# Mutating a minibinder against an Immunity 22 family protein

Target, an Immunity 22 family protein from Kosakonia (possibly a single domain of it): MKNTLKMVKSSWKMESVTEPFFKYDDDGLEVYFMVFMGEDARNKDLNEYVSKNNLVSQDDIPDEDYNNAGYRIVHINFRSVSDFYFSDNSSGLSFYEESSTITPGFYEAIDGRKDKVGYVIIGHDLFVSIKGGHFTEYFTSL

Starting binder, a helical minibinder of 82 residues: GYEDFNSDEKFLFNLYSFISESLTTFIRKSAEERPEYAEEFEELLKLNKEAIEKLEAGEISFEEARAAIFKVRSEALAVKNR

The site on the target includes strand residues F21, Y32, M34, I73 and H75, a loop running from E15 through E19, and a helical stretch containing D63, E64, D65, N67 and N68. Target D125 and L142 lie in other loops.

In the starting design, binder helix 1 sets F11 against target H75, L15 and I19 against I73, and F18 against P20 and F21. Further along, binder S22 and F26 meet the loop around target T18, and K29 forms a salt bridge with target D125. From binder helix 3, F70 rests on target M34, N68 and L142, R73 pairs with E15 and hydrogen-bonds to N68, S74 hydrogen-bonds to N67, and L77 lies against V17.

None of these binders has been made or assayed, so all structures and effects on binding are predictions. Each variant is built from the parent sequence, meaning the best design up to that point, and is compared with it.

## 1. S22->R

The S22->R variant ranks far lower than the parent sequence. On binder helix 1, the serine sits against target T18 and hydrogen-bonds to the backbone of E19. With arginine in its place, the binder has no reliably predicted position on the target. A serine must lie close to reach a backbone group, so there is probably little room for a long side chain.

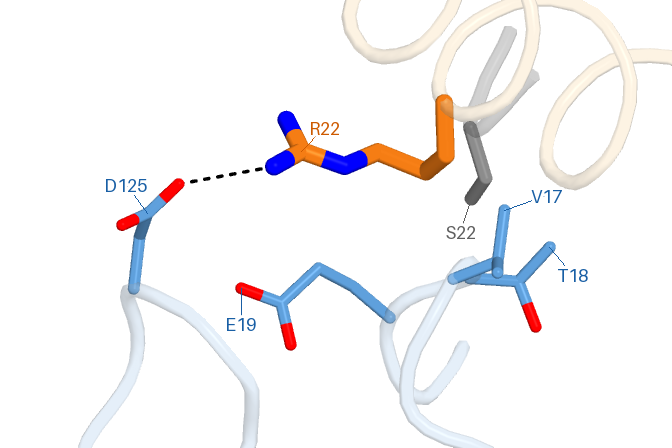
Binder mutation S22->R beside target V17, T18, E19 and D125, with the old side chain in gray, the new one in orange and target residues in blue. In every panel, a dashed line is a polar contact in that particular model; the text follows the consensus of the predictions, so the two can differ.

## 2. L23->M

L23->M leaves the ranking about where it was. This helix 1 leucine only grazes target V17, and methionine brushes V17 and T18 just as lightly. Exchanging one hydrophobic side chain for another at the edge of the interface seems to matter little, and the parent sequence keeps L23.

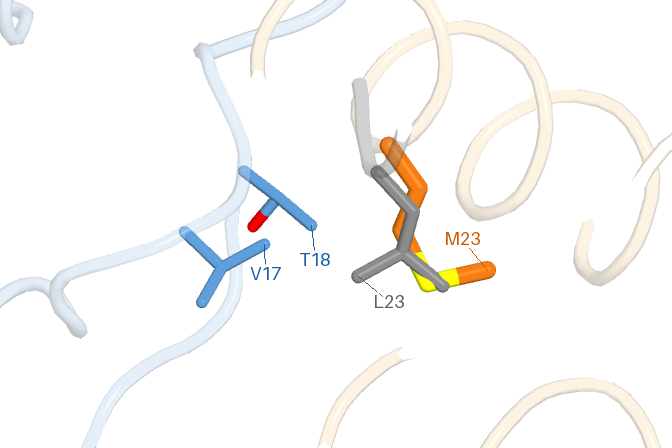
Binder mutation L23->M near target V17 and T18.

## 3. A67->R

With A67->R, the modelled interface improves. The alanine, on binder helix 3, has no lasting contact with the target, whereas arginine lies along target E64 and forms salt bridges with E64 and D65. Its length and positive charge plausibly let it use an acidic surface that alanine cannot reach. R67 enters the parent sequence.

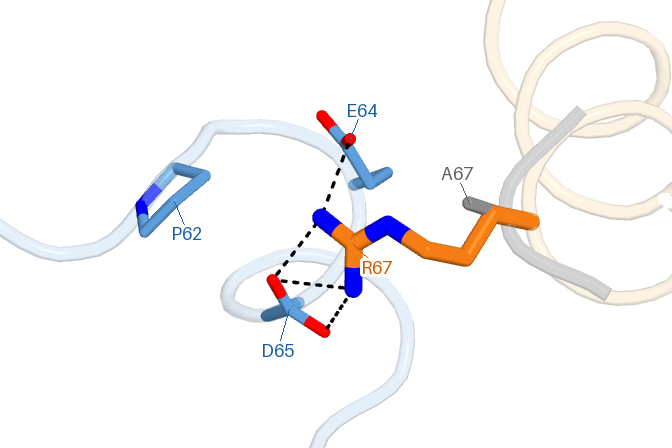
Binder mutation A67->R with target P62, E64 and D65.

## 4. S74->L

S74->L is superior by the score and is carried forward. This helix 3 position gives up its hydrogen bond to target N67, and the leucine instead fits against both D63 and N67. An exposed hydrogen bond competes with water and is often worth little, so covering more of the target may be the more useful contribution. Leucine also favors a helix more than serine does.

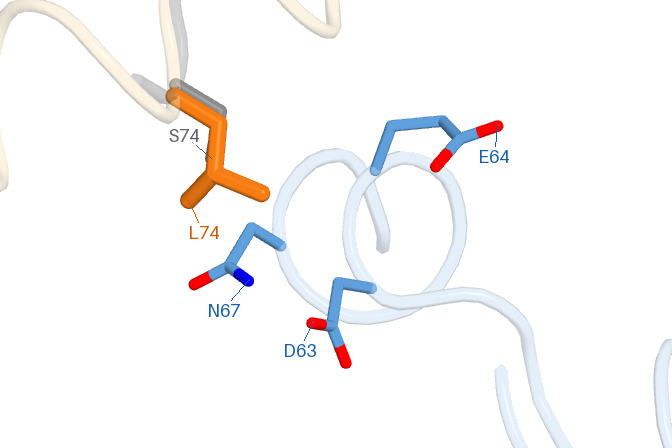
Binder mutation S74->L with target D63, E64 and N67.

## 5. F70->W

The F70->W variant ranks lower, and F70 stays. Phenylalanine on binder helix 3 nestles among target M34, N68 and L142. Tryptophan keeps these neighbors and also reaches E64, N67 and Y71, but binder L74 loses its contact with target D63. The larger ring may disturb how the helix sits, which would explain why touching more of the target does not help.

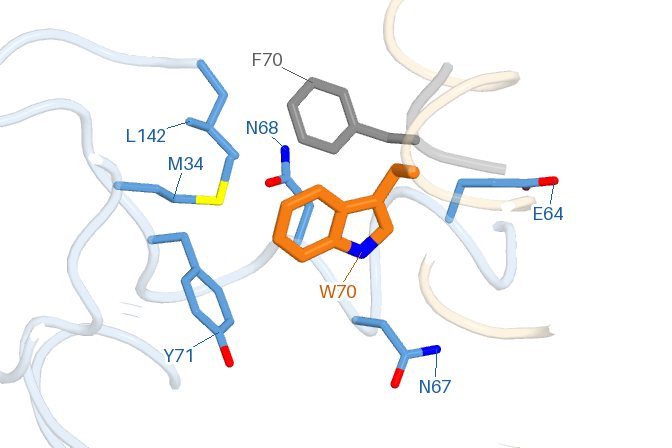
Binder mutation F70->W among target M34, E64, N67, N68, Y71 and L142.

## 6. L77->Y

L77->Y is inferior by the score and is dropped. Both side chains lie against target V17 from binder helix 3, so the bigger, more polar tyrosine finds no new partner. Binder R73 regains a hydrogen bond to target N68 that the parent's model lacks. These contacts do not explain the decline, though leucine may simply suit the small hydrophobic valine better.

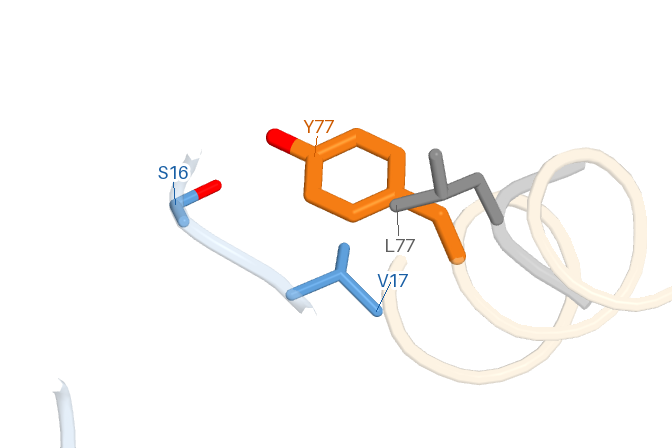
Binder mutation L77->Y next to target S16 and V17.

## 7. S22->D

The modelled interface deteriorates sharply with S22->D. The serine's fit against target T18 and its hydrogen bond to the E19 backbone give way to a complex that cannot be predicted with confidence. Aspartate is much shorter than arginine, but it is still larger than serine and carries a charge that is costly to bury. Since both charges fare badly, the likely requirement is a close fit to the loop.

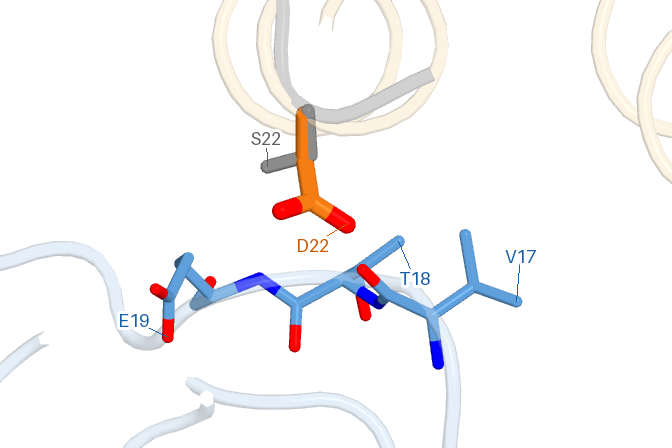
Binder mutation S22->D, overlaid on the parent's pose, with target V17, T18 and E19.

## 8. F26->Y and R67->E

Together, F26->Y and R67->E rank far lower, and neither is kept. In the parent sequence, F26 on helix 1 covers target V17, while R67 now makes only glancing contact with target Y49, E64 and D65. The variant has no dependable placement. Glutamate could be repelled by target E64 and D65, and the tyrosine hydroxyl could be awkward beside V17, but the effects cannot be separated.

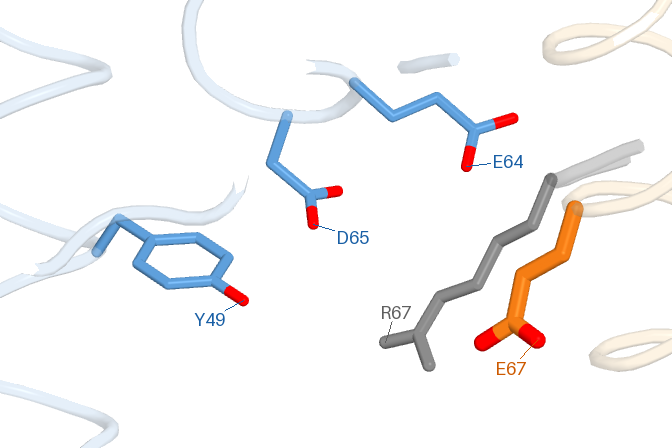
Binder mutation R67->E with target Y49, E64 and D65.

## 9. I19->T and K29->H

The variant carrying I19->T and K29->H is far inferior by the score. Both positions are on binder helix 1, where the parent's I19 now leans on target T18 and K29 pairs with D125. After the mutations, no convincing arrangement of the complex emerges. Threonine removes hydrophobic surface and histidine is shorter than lysine and mostly uncharged, but this variant cannot show which change matters. Both are discarded.

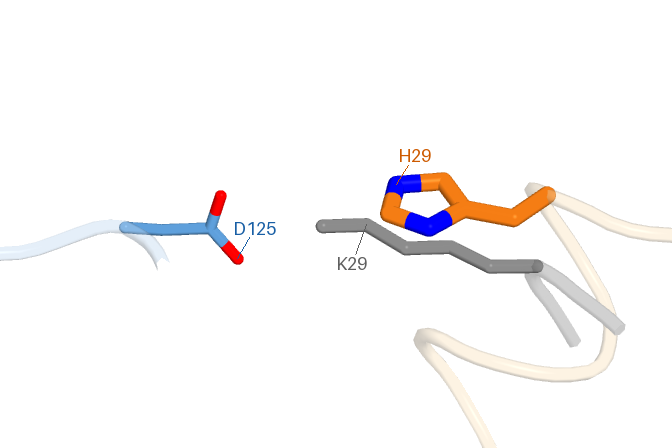
Binder mutation K29->H, superimposed on the parent's pose, near target D125.

## 10. Y16->I and F70->Y

Combining Y16->I with F70->Y makes the modelled interface deteriorate greatly. On binder helix 1, Y16 skims target L142, and isoleucine has no consistent contact. At position 70, tyrosine keeps target M34 and L142 but loses N68. The losses spread across both helices, as binder L15 leaves target I73, L74 leaves D63, and R66 loses a salt bridge with D65.

Given the tryptophan result, position 70 may tolerate little beyond a plain phenyl ring, although Y16->I could also be responsible. The parent sequence is unchanged.

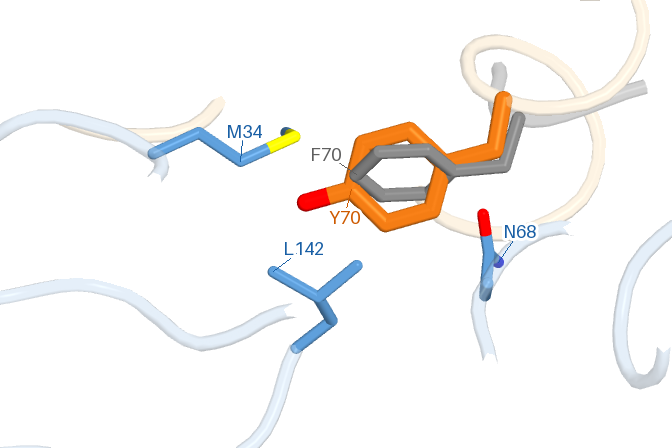
Binder mutation F70->Y with target M34, N68 and L142.

## 11. R67->F

R67->F ranks far below the parent sequence. The arginine's light contacts with target Y49, E64 and D65 are replaced by a faint one with N68, and the binder shifts on the target. Binder L15 gains contact with target Y32, I19 with I73, and R73 with Y71, while R66 parts from D65 and L74 from D63.

The new contacts evidently do not make up for those lost along the acidic stretch. R67 may help position helix 3 through its charge, which can act even when direct contact is slight.

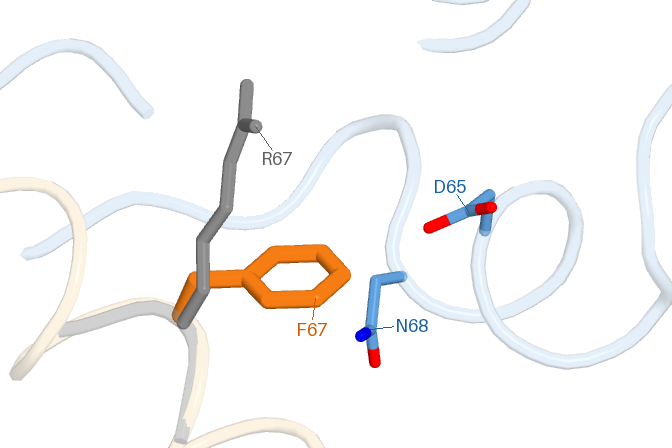
Binder mutation R67->F near target D65 and N68, with the parent binder overlaid on the variant's pose.

## 12. E21->K

The E21->K variant ranks higher and becomes the parent sequence. Neither glutamate nor lysine at this helix 1 position touches the target consistently, so contacts do not account for the gain. A more positive binder may suit a site rich in acidic residues, or the effect may lie within the binder itself.

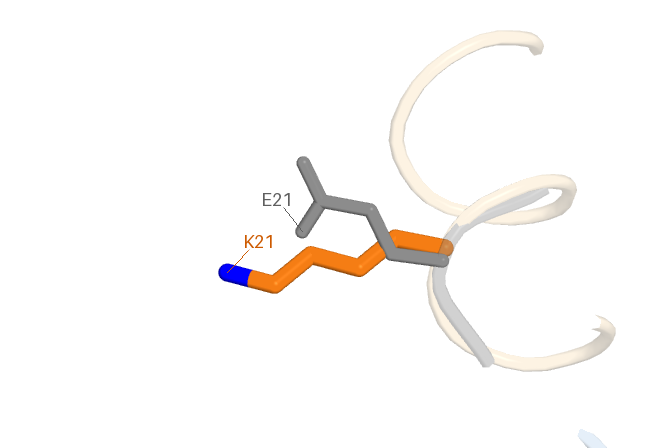
Binder mutation E21->K, with no target residue close enough to be drawn.

## 13. S22->F

By the score, S22->F is far inferior. Phenylalanine cannot reproduce the serine's hydrogen bond to the target E19 backbone, and its ring probably does not fit beside T18. Once again the binder's position becomes uncertain. Positive, negative and aromatic replacements all behave alike, which suggests that small size, the hydroxyl or both are needed here.

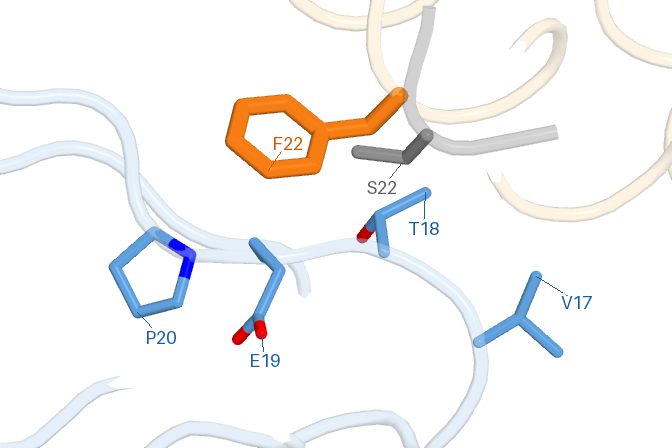
Binder mutation S22->F with target V17, T18, E19 and P20.

## 14. L15->I and F18->A

With L15->I and F18->A, the modelled interface deteriorates, and the pair is set aside. On binder helix 1, isoleucine extends the contacts of position 15 from target I73 to F21 and Y32 as well. Alanine at 18 keeps target F21 but loses the ring's contacts with E19 and P20. The cost could come from that lost surface or from isoleucine, whose branching near the backbone is less favorable in a helix.

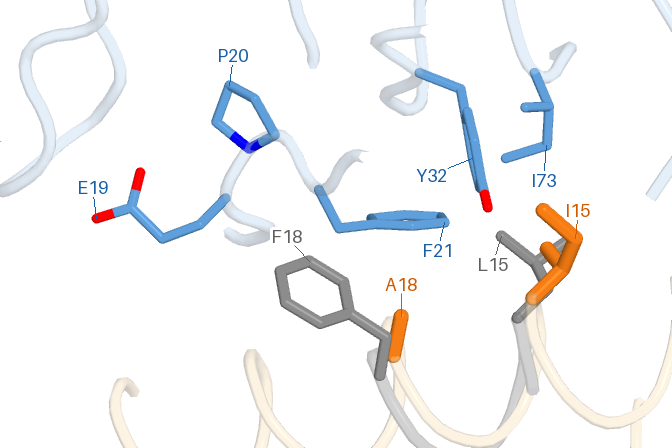
Binder mutations L15->I and F18->A with target E19, P20, F21, Y32 and I73.

## 15. F18->N and K71->R

The pair F18->N and K71->R is superior by the score, and both join the parent sequence. Like alanine, asparagine at binder position 18 touches target F21 and gives up E19 and P20. On helix 3, K71 hardly reaches target E64, whereas arginine forms salt bridges with D63 and E64.

Arginine's broad charged group is well suited to spanning neighboring carboxylates, which offers a plausible explanation, but neither mutation is examined alone. The result does show that a design can rank well without an aromatic ring at 18.

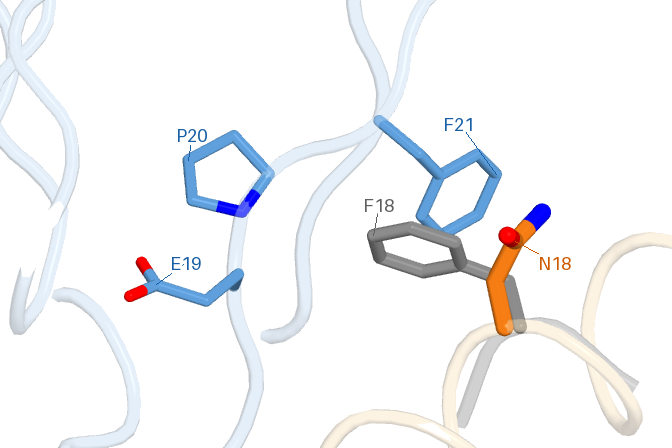
Binder mutation F18->N beside target E19, P20 and F21.

## 16. K29->Y

K29->Y ranks about level with the parent sequence and is not adopted. The salt bridge from binder helix 1 to target D125 disappears, and tyrosine makes only a marginal contact with that residue. Either the salt bridge contributes little, or the ring offers something of similar value.

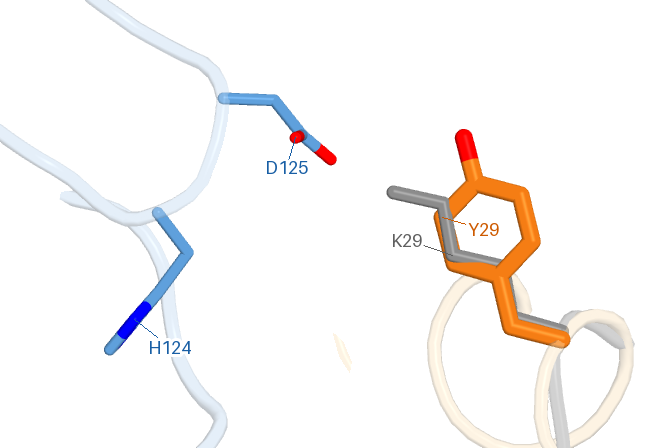
Binder mutation K29->Y near target H124 and D125.

## 17. K29->A

The score is also essentially unchanged by K29->A, so the parent sequence retains lysine. Alanine loses the salt bridge with target D125 and makes no stable contact in its place, implying that this charge pair is dispensable. That casts suspicion on I19->T in variant 9, although that variant had an earlier parent and histidine at 29 is never examined alone.

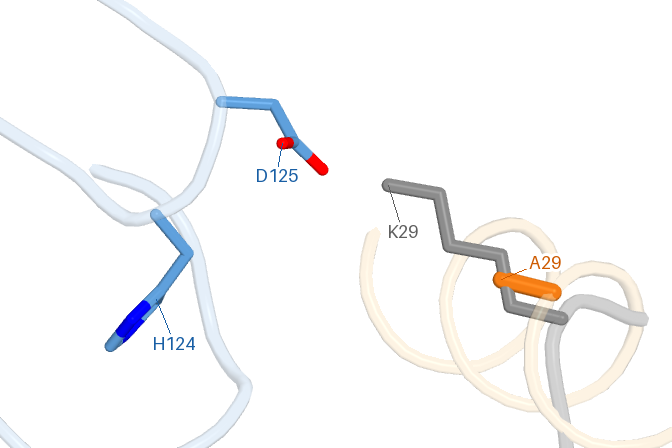
Binder mutation K29->A near target H124 and D125.

## 18. N14->F and K29->Y

When N14->F is combined with K29->Y, the modelled interface improves, and both are kept. N14 on binder helix 1 has no persistent partner, but phenylalanine settles against the rings of target F21 and Y32. Y29 replaces the salt bridge to target D125 with a hydrogen bond. Nearby, binder L15 gains target Y32, and I19 leaves T18 and gains F21 and M34.

Because K29->Y alone is neutral on the same parent, N14->F is the likelier source of the gain, probably by enlarging the hydrophobic cluster on the target's strands. A contribution from Y29 in this combination remains possible.

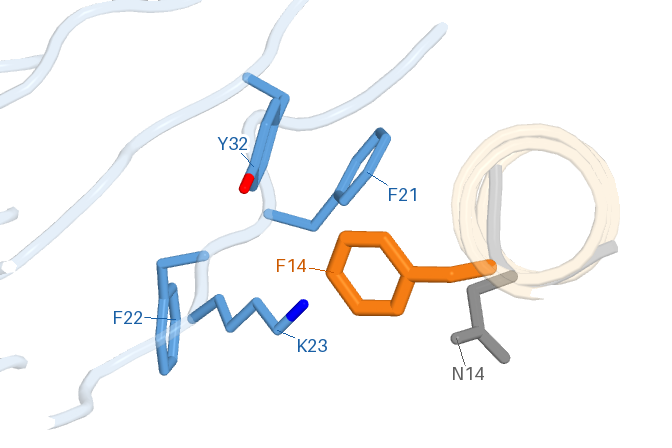
Binder mutation N14->F with target F21, F22, K23 and Y32.

## The resulting design

Variant 18 is the best design overall and ranks far higher than the starting binder, with a confidently predicted interface. It carries N14->F, F18->N, E21->K, K29->Y, A67->R, K71->R and S74->L.

Final sequence: GYEDFNSDEKFLFFLYSNISKSLTTFIRYSAEERPEYAEEFEELLKLNKEAIEKLEAGEISFEEARRAIFRVRLEALAVKNR

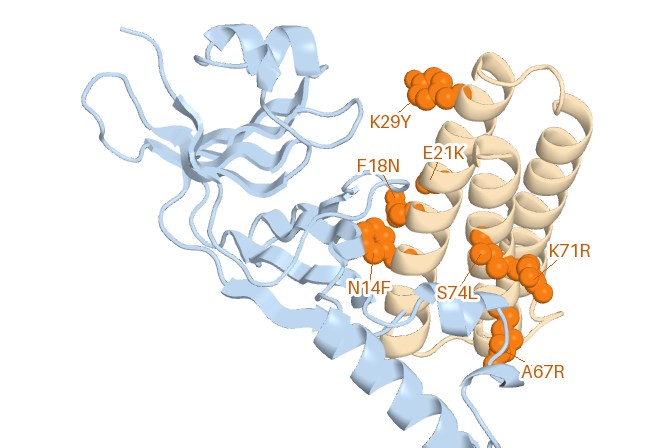
The whole final complex, with the target in pale blue, the binder in pale orange and side chains that differ from the start as orange spheres.

## What this target wants from a binder

On binder helix 1, the predictions favor a hydrophobic face made of F11, F14, L15 and I19, which covers target F21, Y32, M34, I73 and H75. They also favor serine at binder position 22, close against target T18 and hydrogen-bonded to the E19 backbone. Binder F26 and L77 cover target V17 from their respective helices. Position 18 need not be aromatic, position 29 accepts lysine, tyrosine or alanine, and lysine is preferred to glutamate at 21 despite having no steady contact.

On binder helix 3, the favored arrangement is phenylalanine at 70 against target M34, N68 and L142, with leucine at 74 against D63 and N67. Arginines surround them: binder R66, R67 and R71 face the acidic run from target D63 to D65, and R73 pairs with target E15.

The predictions argue most strongly against a bulky or charged residue at binder position 22 and against trading the positive charge at 67 for a hydrophobic ring. They also disfavor tryptophan at 70 and tyrosine at 77. Threonine at 19, glutamate at 67 and tyrosine at 70 deserve caution, although each appears only alongside another mutation.